# Designing a minibinder for 7,8-dihydroneopterin aldolase

How can a small protein hold on to a surface that mixes acidic side chains, prolines, small hydrophobic groups and exposed backbone? Each calls for different chemistry, and any polar group that gets buried needs a partner to replace the water it loses. That is the problem at this site on 7,8-dihydroneopterin aldolase from Armatimonadota.

Target: MAIVFVKGLRAFGRHGVTEQERVAGCDLVVDLELLTPDESASTDEIEHTADYGVAARIAQEVIEGTSAATVEWLAGEIGRRVLSQMPQVQQATVSVAKPTPPLPYDLDCVGATVRTAR

Starting binder, 74 residues: GLPLDLDFSGITEDAGISQVFLQHVDRLIARAESAEELIEAFADIVRAFGDEVEGNPYFDAAVATIRRRWRKAQ

This is the structural model for those sequences.
């Protein structure tokens, strides 16, 4: 098994529990880890690996095309779509982070990580 | 002046003001002469919305974030 990944994908969407947060919009940071069969570990063939470009596009489409209350839902929806559209992926671990949440704390980010498996 | 190019349409609360400003903070740091220039620009925005900067926890947190991000960018 191999893990193909995307790290630090930035996308903008209107998400949040409150209307003010949704109106402001949020830049989100997505990390993906895609567990795949041994194809890339045993052969050097493009058709045997997970296309991280497709996974990144799915993540961006979910963030830009939906309005969710929680980052947990976004991370789960990205994972579900990855598994639906990329049959070679056995498990998708998706992290969605808010680096600038509307909170009165000096922090690097808040977020959620969701693992979705077949 | 530092042209901010920020969109506060529909924003009415300090949480939203800080959210919009901080989403652009790294871009603004790249253009600013000092962290203090950014802090004062943010203070002016908060006051323009009719809010106080003194005793404002969203302002205090944003100032801390601006200073930390500024140091990291140096």
């Amino acid at each position: 098994m191999a893990i193909v990944f995307v790290k630090g994908l930035r996308a903008f969407g209107r998400h949040g529990v409150t209307e003010q947060e949704r109106v402001a919009g949020c830049d989100l940071v997505v990390d993906l880890e895609l567990l795949t069969p041994d194809e890339s570990a045993s052969t050097d063939e493009i058709e045997h690996t997970a296309d991280y470009g497709v996974a990144a596009r799915i993540a961006q489409e979910v963030i830009e095309g939906t309005s969710a209350a929680t980052v947990e839902w976004l991370a789960g929806e990205i994972g579900r779509r990855v598994l639906s559209q990329m049959p070679q992926v056995q498990q998708a671990t998706v992290s969605v982070a808010k680096p600038t949440p509307p909170l009165p704390y000096d922090l690097d980010c808040v977020g959620a990580t969701v693992r979705t498996a077949r | 002046g530092l042209p901010l190019d920020l969109d506060f349409s529909g924003i009415t609360e300090d949480a939203g003001i800080s959210q919009v400003f901080l989403q652009h903070v790294d871009r603004l740091i790249a253009r600013a002469e000092s962290a203090e220039e950014l802090i004062e620009a943010f203070a002016d925005i908060v006051r323009a919305f009719g809010d106080e900067v003194e005793g404002n926890p969203y302002f205090d947190a944003a100032v801390a974030t601006i200073r930390r991000r500024w140091r990291k960018a140096q």

One side of the site is a helix and its neighbors, including target Q20, E21, A24 and G25. The other is a loop running from target T100 to D108. All structures and outcomes here are computed rather than measured, so experiments might tell a different story.

Edits are always to the binder, and each trial is compared with the current lead, initially the starting design.

## Trial 1

Q: What happens with T12L + A64E?

A: The calculation strongly disfavors the pair. Binder loop residue T12 hydrogen-bonds to target Q20 through both backbone and side chain, and leucine lacks its hydroxyl. A64, in helix 3, lies against target D106, which could repel glutamate. No reliable complex emerges, and either edit could be responsible.

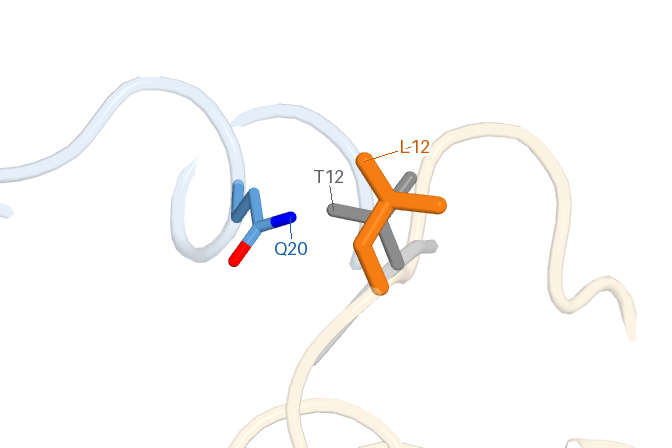
T12L beside target Q20, with the old side chain gray, the new one orange and target residues blue. The close-ups each come from a single predicted structure, whose polar contacts are dashed; the text counts only contacts that most of the models share.

## Trial 2

Q: How does G10I + R68Y fare?

A: It brings a large predicted loss. The backbone of loop residue G10 bonds to target Q20, and isoleucine may restrict its shape. R68, in helix 3, forms salt bridges with target D106 and D108 and bonds to the L107 backbone. Tyrosine cannot supply that charge, and the variant's placement is uncertain.

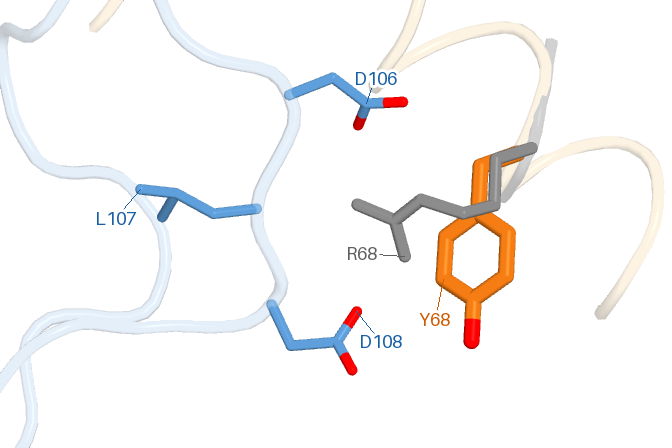
R68Y near target D106, L107 and D108, with the variant laid onto the earlier design's pose.

## Trial 3

Q: What about Q19I + A61Y?

A: This is far inferior by the score. Q19, in helix 1, rests against target E21, A24 and P102 and bonds to the G25 backbone. A61, in helix 3, meets target P104 and Y105. Isoleucine removes an amide and tyrosine may crowd the loop, though no dependable pose is available to check.

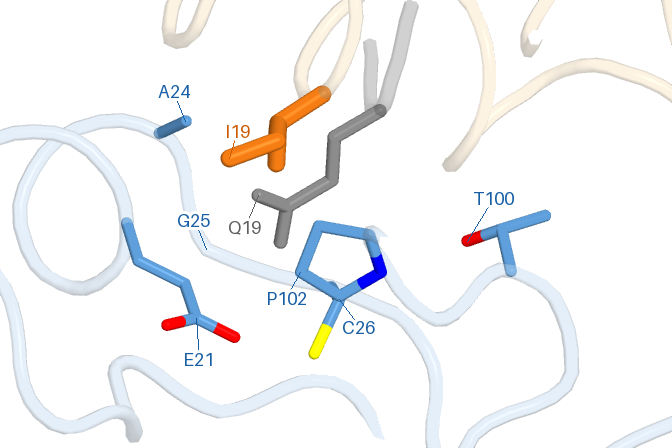
Q19I among target E21, A24, G25 and P102.

## Trial 4

Q: What does Q19I do alone?

A: It gives a predicted loss. Isoleucine keeps the packing on target E21, A24 and P102 but drops the G25 hydrogen bond, while binder Q23 loses its bond to the target D27 backbone. Packing alone apparently cannot replace the amide. This milder setback suggests that A61Y added harm in trial 3.

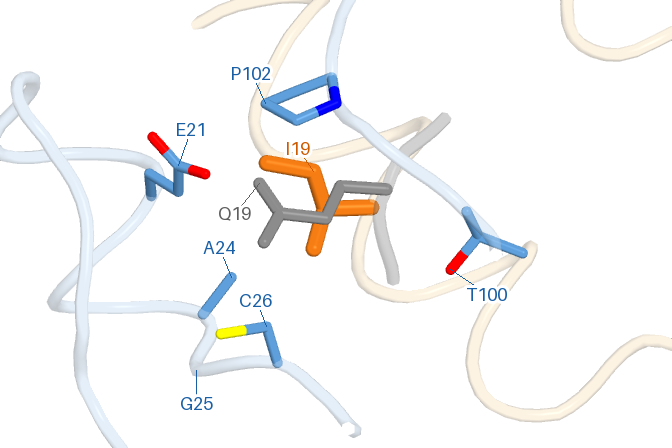
Q19I with target E21, A24, G25 and P102.

## Trial 5

Q: How does A64K compare?

A: The calculation favors it, making it the current lead. Lysine lies against target D106, just as alanine did. No salt bridge appears, so the contacts do not explain the gain, but a positive charge near an acidic loop plausibly helps.

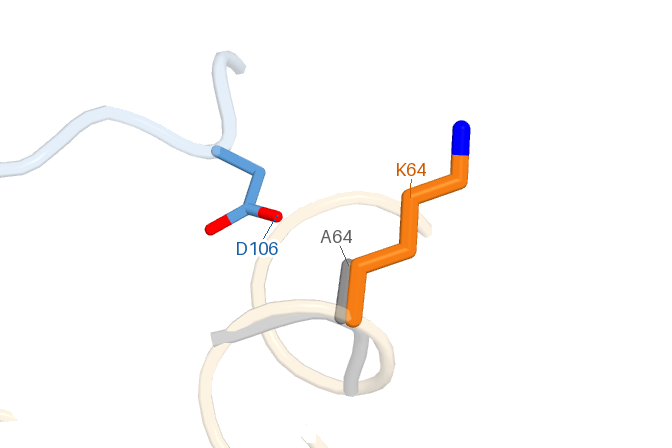
A64K beside target D106.

## Trial 6

Q: What follows from I11W + T65K?

A: A large loss is predicted, with no trustworthy binding arrangement. Loop residue I11 nestles against target V23 and A24, where tryptophan may be too big. T65, in helix 3, hydrogen-bonds to target D106. Lysine would seem to suit that acid, but the pairing hides its individual effect.

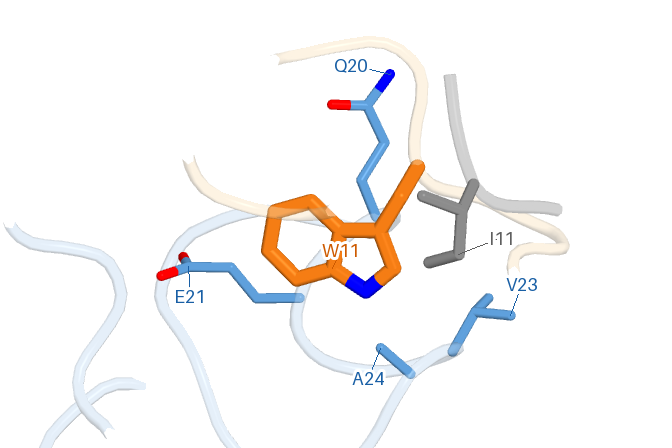
I11W near target Q20, E21, V23 and A24.

## Trial 7

Q: Where does Q23S + Y58I leave the design?

A: It is heavily disfavored by the calculation. In the current lead, Q23 of helix 1 bonds to the backbone of target G25, C26 and D27, which serine may not reach. Y58, in helix 3, covers target L103 and P104, and isoleucine lacks its flat ring. The variant cannot be placed reliably.

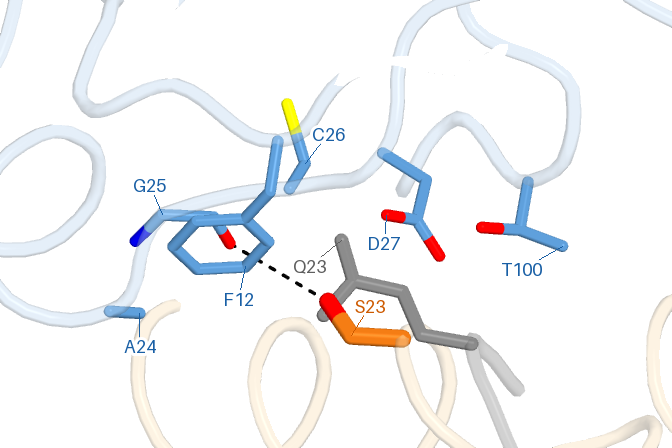
Q23S near target G25, C26, D27 and T100.

## Trial 8

Q: What is the result of G16F + Q23N?

A: The pair is superior by the score and becomes the current lead. In helix 1, G16 only grazes target A24, whereas F16 lies across target Q20, E21 and P102. The shorter N23 keeps an amide, bonding to target T100 and the backbone of A24 and G25. Either change may outweigh the lost bond between binder G10 and target Q20.

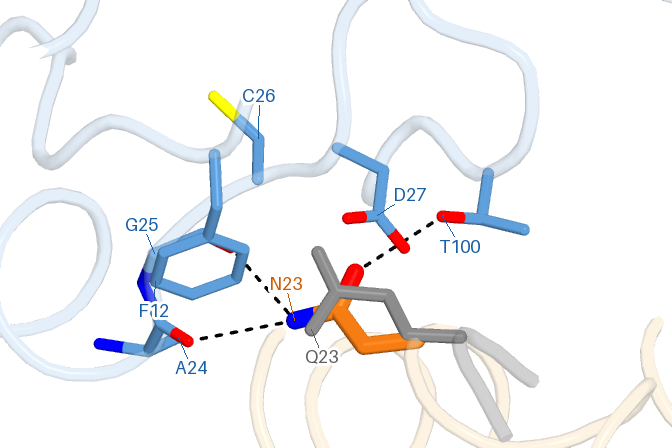
Q23N among target A24, G25, C26, D27 and T100.

## Trial 9

Q: What does F16G + A35P do?

A: It produces a large predicted loss. Without the ring, the packing at position 16 all but vanishes. Binder G10 regains its bond to target Q20, but T12 loses its side-chain bond there, and A15 leaves target P102. This suggests F16 matters, although proline could also disturb helix 2, where position 35 has no lasting target contact.

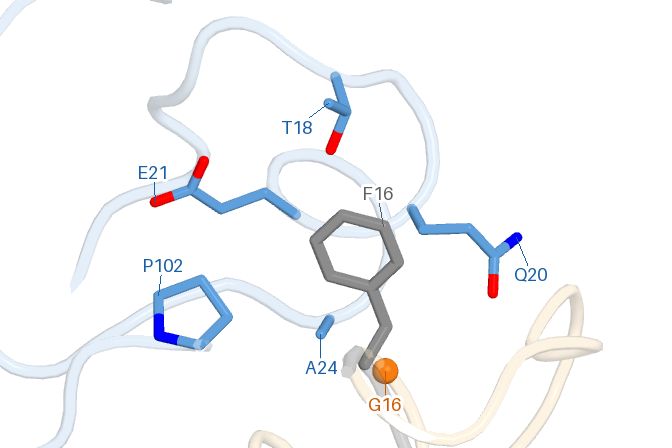
F16G near target Q20, E21, A24 and P102.

## Trial 10

Q: How is E13N + R68H judged?

A: The calculation disfavors it sharply. Loop residue N13 keeps the backbone bond to target Q20 but loses glutamate's packing. Histidine, shorter than arginine and mostly neutral, gives up the contacts with target D106, L107 and D108. The lost salt bridges are a likely cause, though neither edit is isolated.

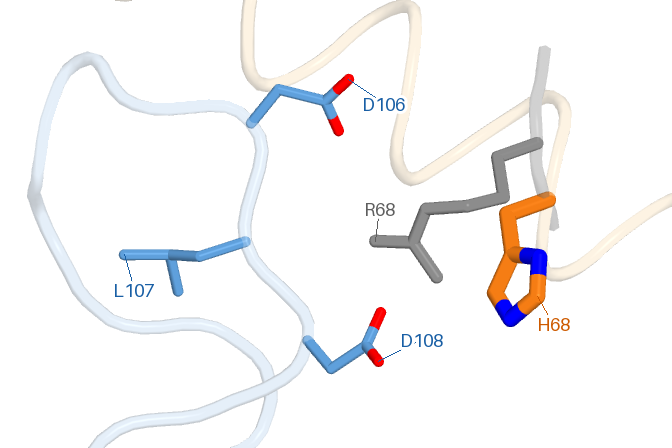
R68H near target D106, L107 and D108.

## Trial 11

Q: What comes of S18Q + V20F?

A: A predicted gain, so both helix 1 edits enter the current lead. S18 has no persistent target contact, while the longer Q18 just brushes target P101, P102 and L103. F20 sits on target A24, as valine did. Extra buried surface may help, but these modest changes do not clearly explain the gain.

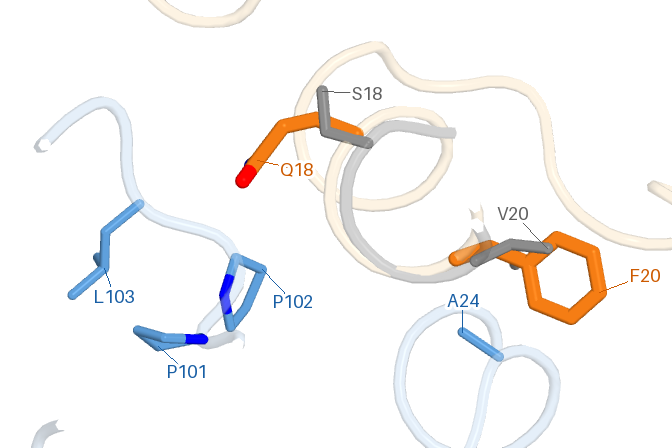
S18Q + V20F with target A24, P101, P102 and L103.

## Trial 12

Q: How does D51F + K64A perform?

A: By the score, it is much inferior. Loop position 51 stays off the target, and A64 still touches target D106. Elsewhere, binder T12 and E13 lose their backbone bonds to target Q20. Removing lysine's charge may hurt, consistent with trial 5, but an exposed phenylalanine could also unsettle the binder.

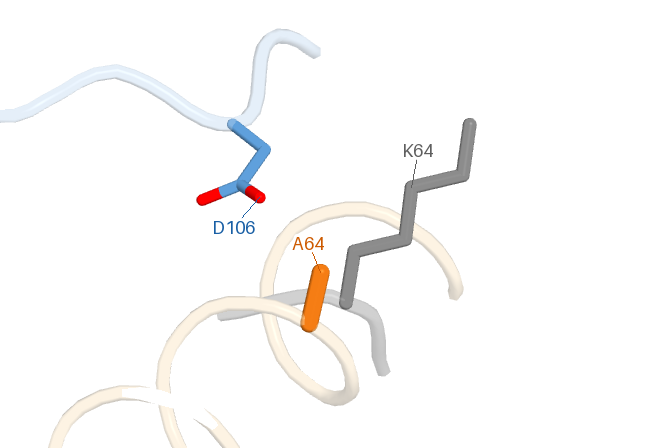
K64A beside target D106.

## Trial 13

Q: What should we expect from Q19K + A61V?

A: The predicted loss is large, and no convincing complex forms. Q19 rests on target A24 and P102, where lysine's charge might be costly to bury. Branched valine may not fit where A61 meets target P104 and Y105.

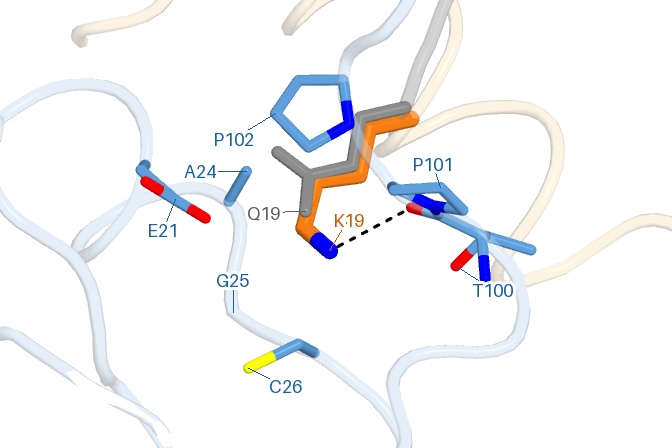
Q19K near target E21, A24, G25 and P102.

## Trial 14

Q: What is the effect of S34N + T65I?

A: The pair is favored by the calculation and joins the current lead. Loop position 34 has no sustained target contact before or after. I65 trades threonine's hydrogen bond to target D106 for packing, and binder Q19 gains a bond to the target E21 backbone. The D106 bond thus seems dispensable, though credit cannot be assigned to either edit.

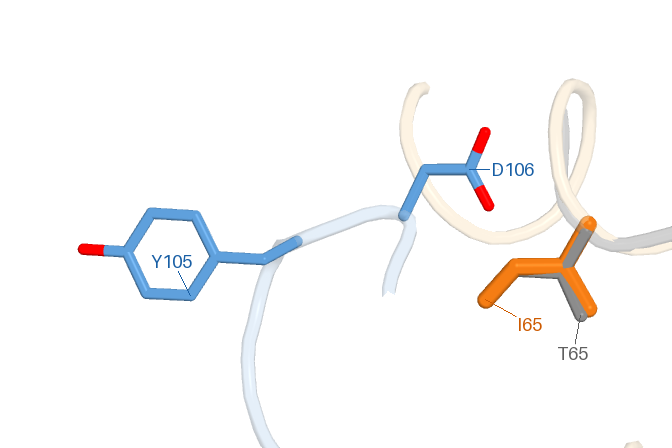
T65I beside target Y105 and D106.

## Trial 15

Q: How does F16W + Y58G turn out?

A: It is far inferior by the score, with no credible pose. F16 contacts target T18, Q20, E21 and P102, and tryptophan may overfill that space. Glycine at 58 removes the ring covering target L103 and P104 and may loosen helix 3.

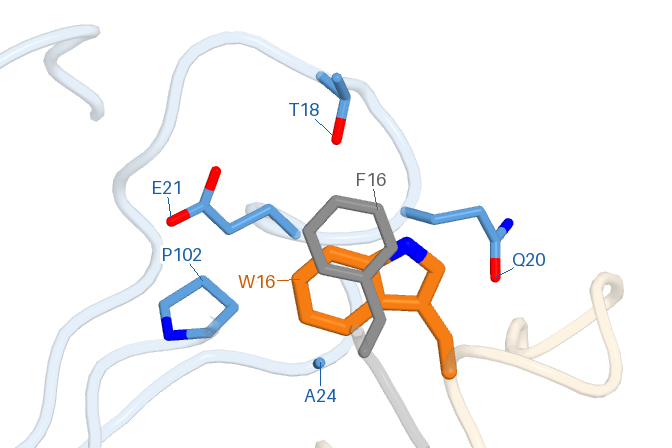
F16W among target T18, Q20, E21 and P102.

## Trial 16

Q: What happens under A15W + K64H?

A: The calculation strongly disfavors this combination. A15, in helix 1, touches target P102, possibly leaving no room for tryptophan. Histidine largely removes the positive charge beside target D106. Without a reliable structure, both explanations remain tentative.

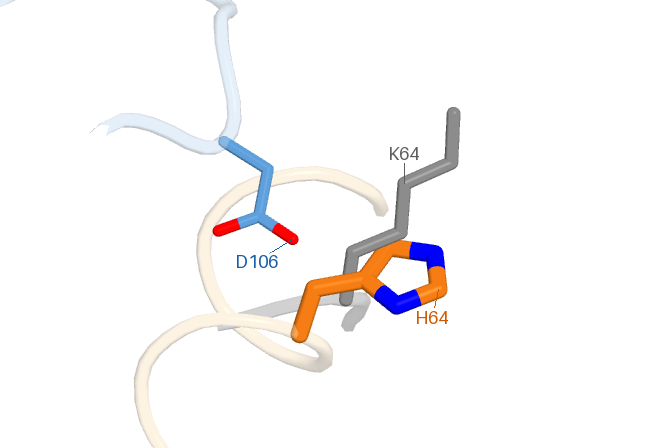
K64H beside target D106.

## Trial 17

Q: What does T12S + Q19E yield?

A: A large predicted loss, with the binder's position unresolved. Serine keeps the hydroxyl that could bond to target Q20 but lacks threonine's methyl. Q19 bonds to the backbone of target E21 and G25. Glutamate has a similar shape, yet cannot donate hydrogen bonds when charged and may be repelled by E21.

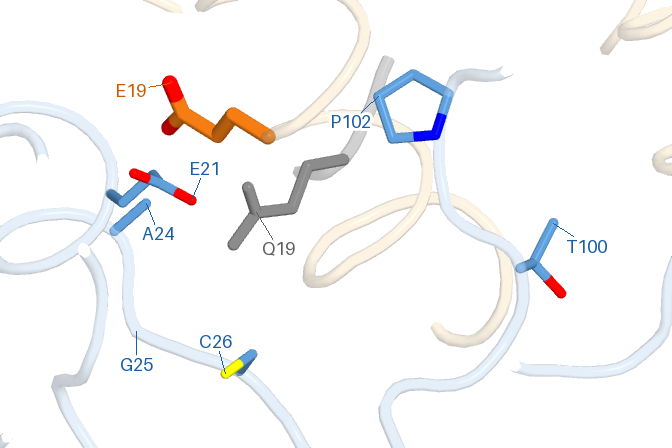
Q19E near target E21, A24, G25 and P102.

## What this target wants from a binder

The best design overall comes from trial 14 and carries G16F + S18Q + V20F + Q23N + S34N + A64K + T65I. It is far superior to the start by the score, and its interface is predicted with confidence.

Final binder: GLPLDLDFSGITEDAFIQQFFLNHVDRLIARAENAEELIEAFADIVRAFGDEVEGNPYFDAAVKIIRRRWRKAQ

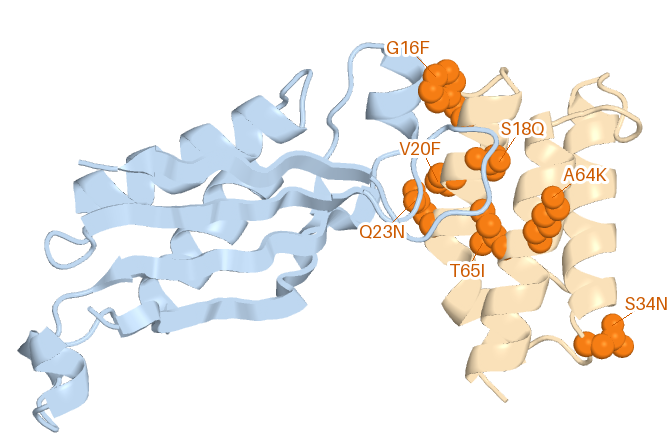
The final complex, with the target pale blue, the binder pale orange and side chains that differ from the start as orange spheres.

Along binder helix 1, the predictions favor neutral amides that meet the target's backbone. In the final model, Q19 bonds to target E21 and G25, N23 to A24 and G25, and Q18 to P101 and L103. They also favor nonpolar cover: binder F16 against target P102 and the target helix, I11 and F20 on A24, and Y58 over L103 and P104. Binder T12 and E13 hold target Q20.

At the acidic end of the target loop, the predictions favor positive charge, with binder R68 bridging D106 and D108, K64 nearby, and I65 packing alongside.

The predictions argue against replacing binder Q19 or R68, stripping the rings from 16 or 58, removing the positive charge at 64, and adding bulk at 11, 15, 16 or 61. Only Q19I and A64K are tested alone, so the other preferences are inferences from paired edits.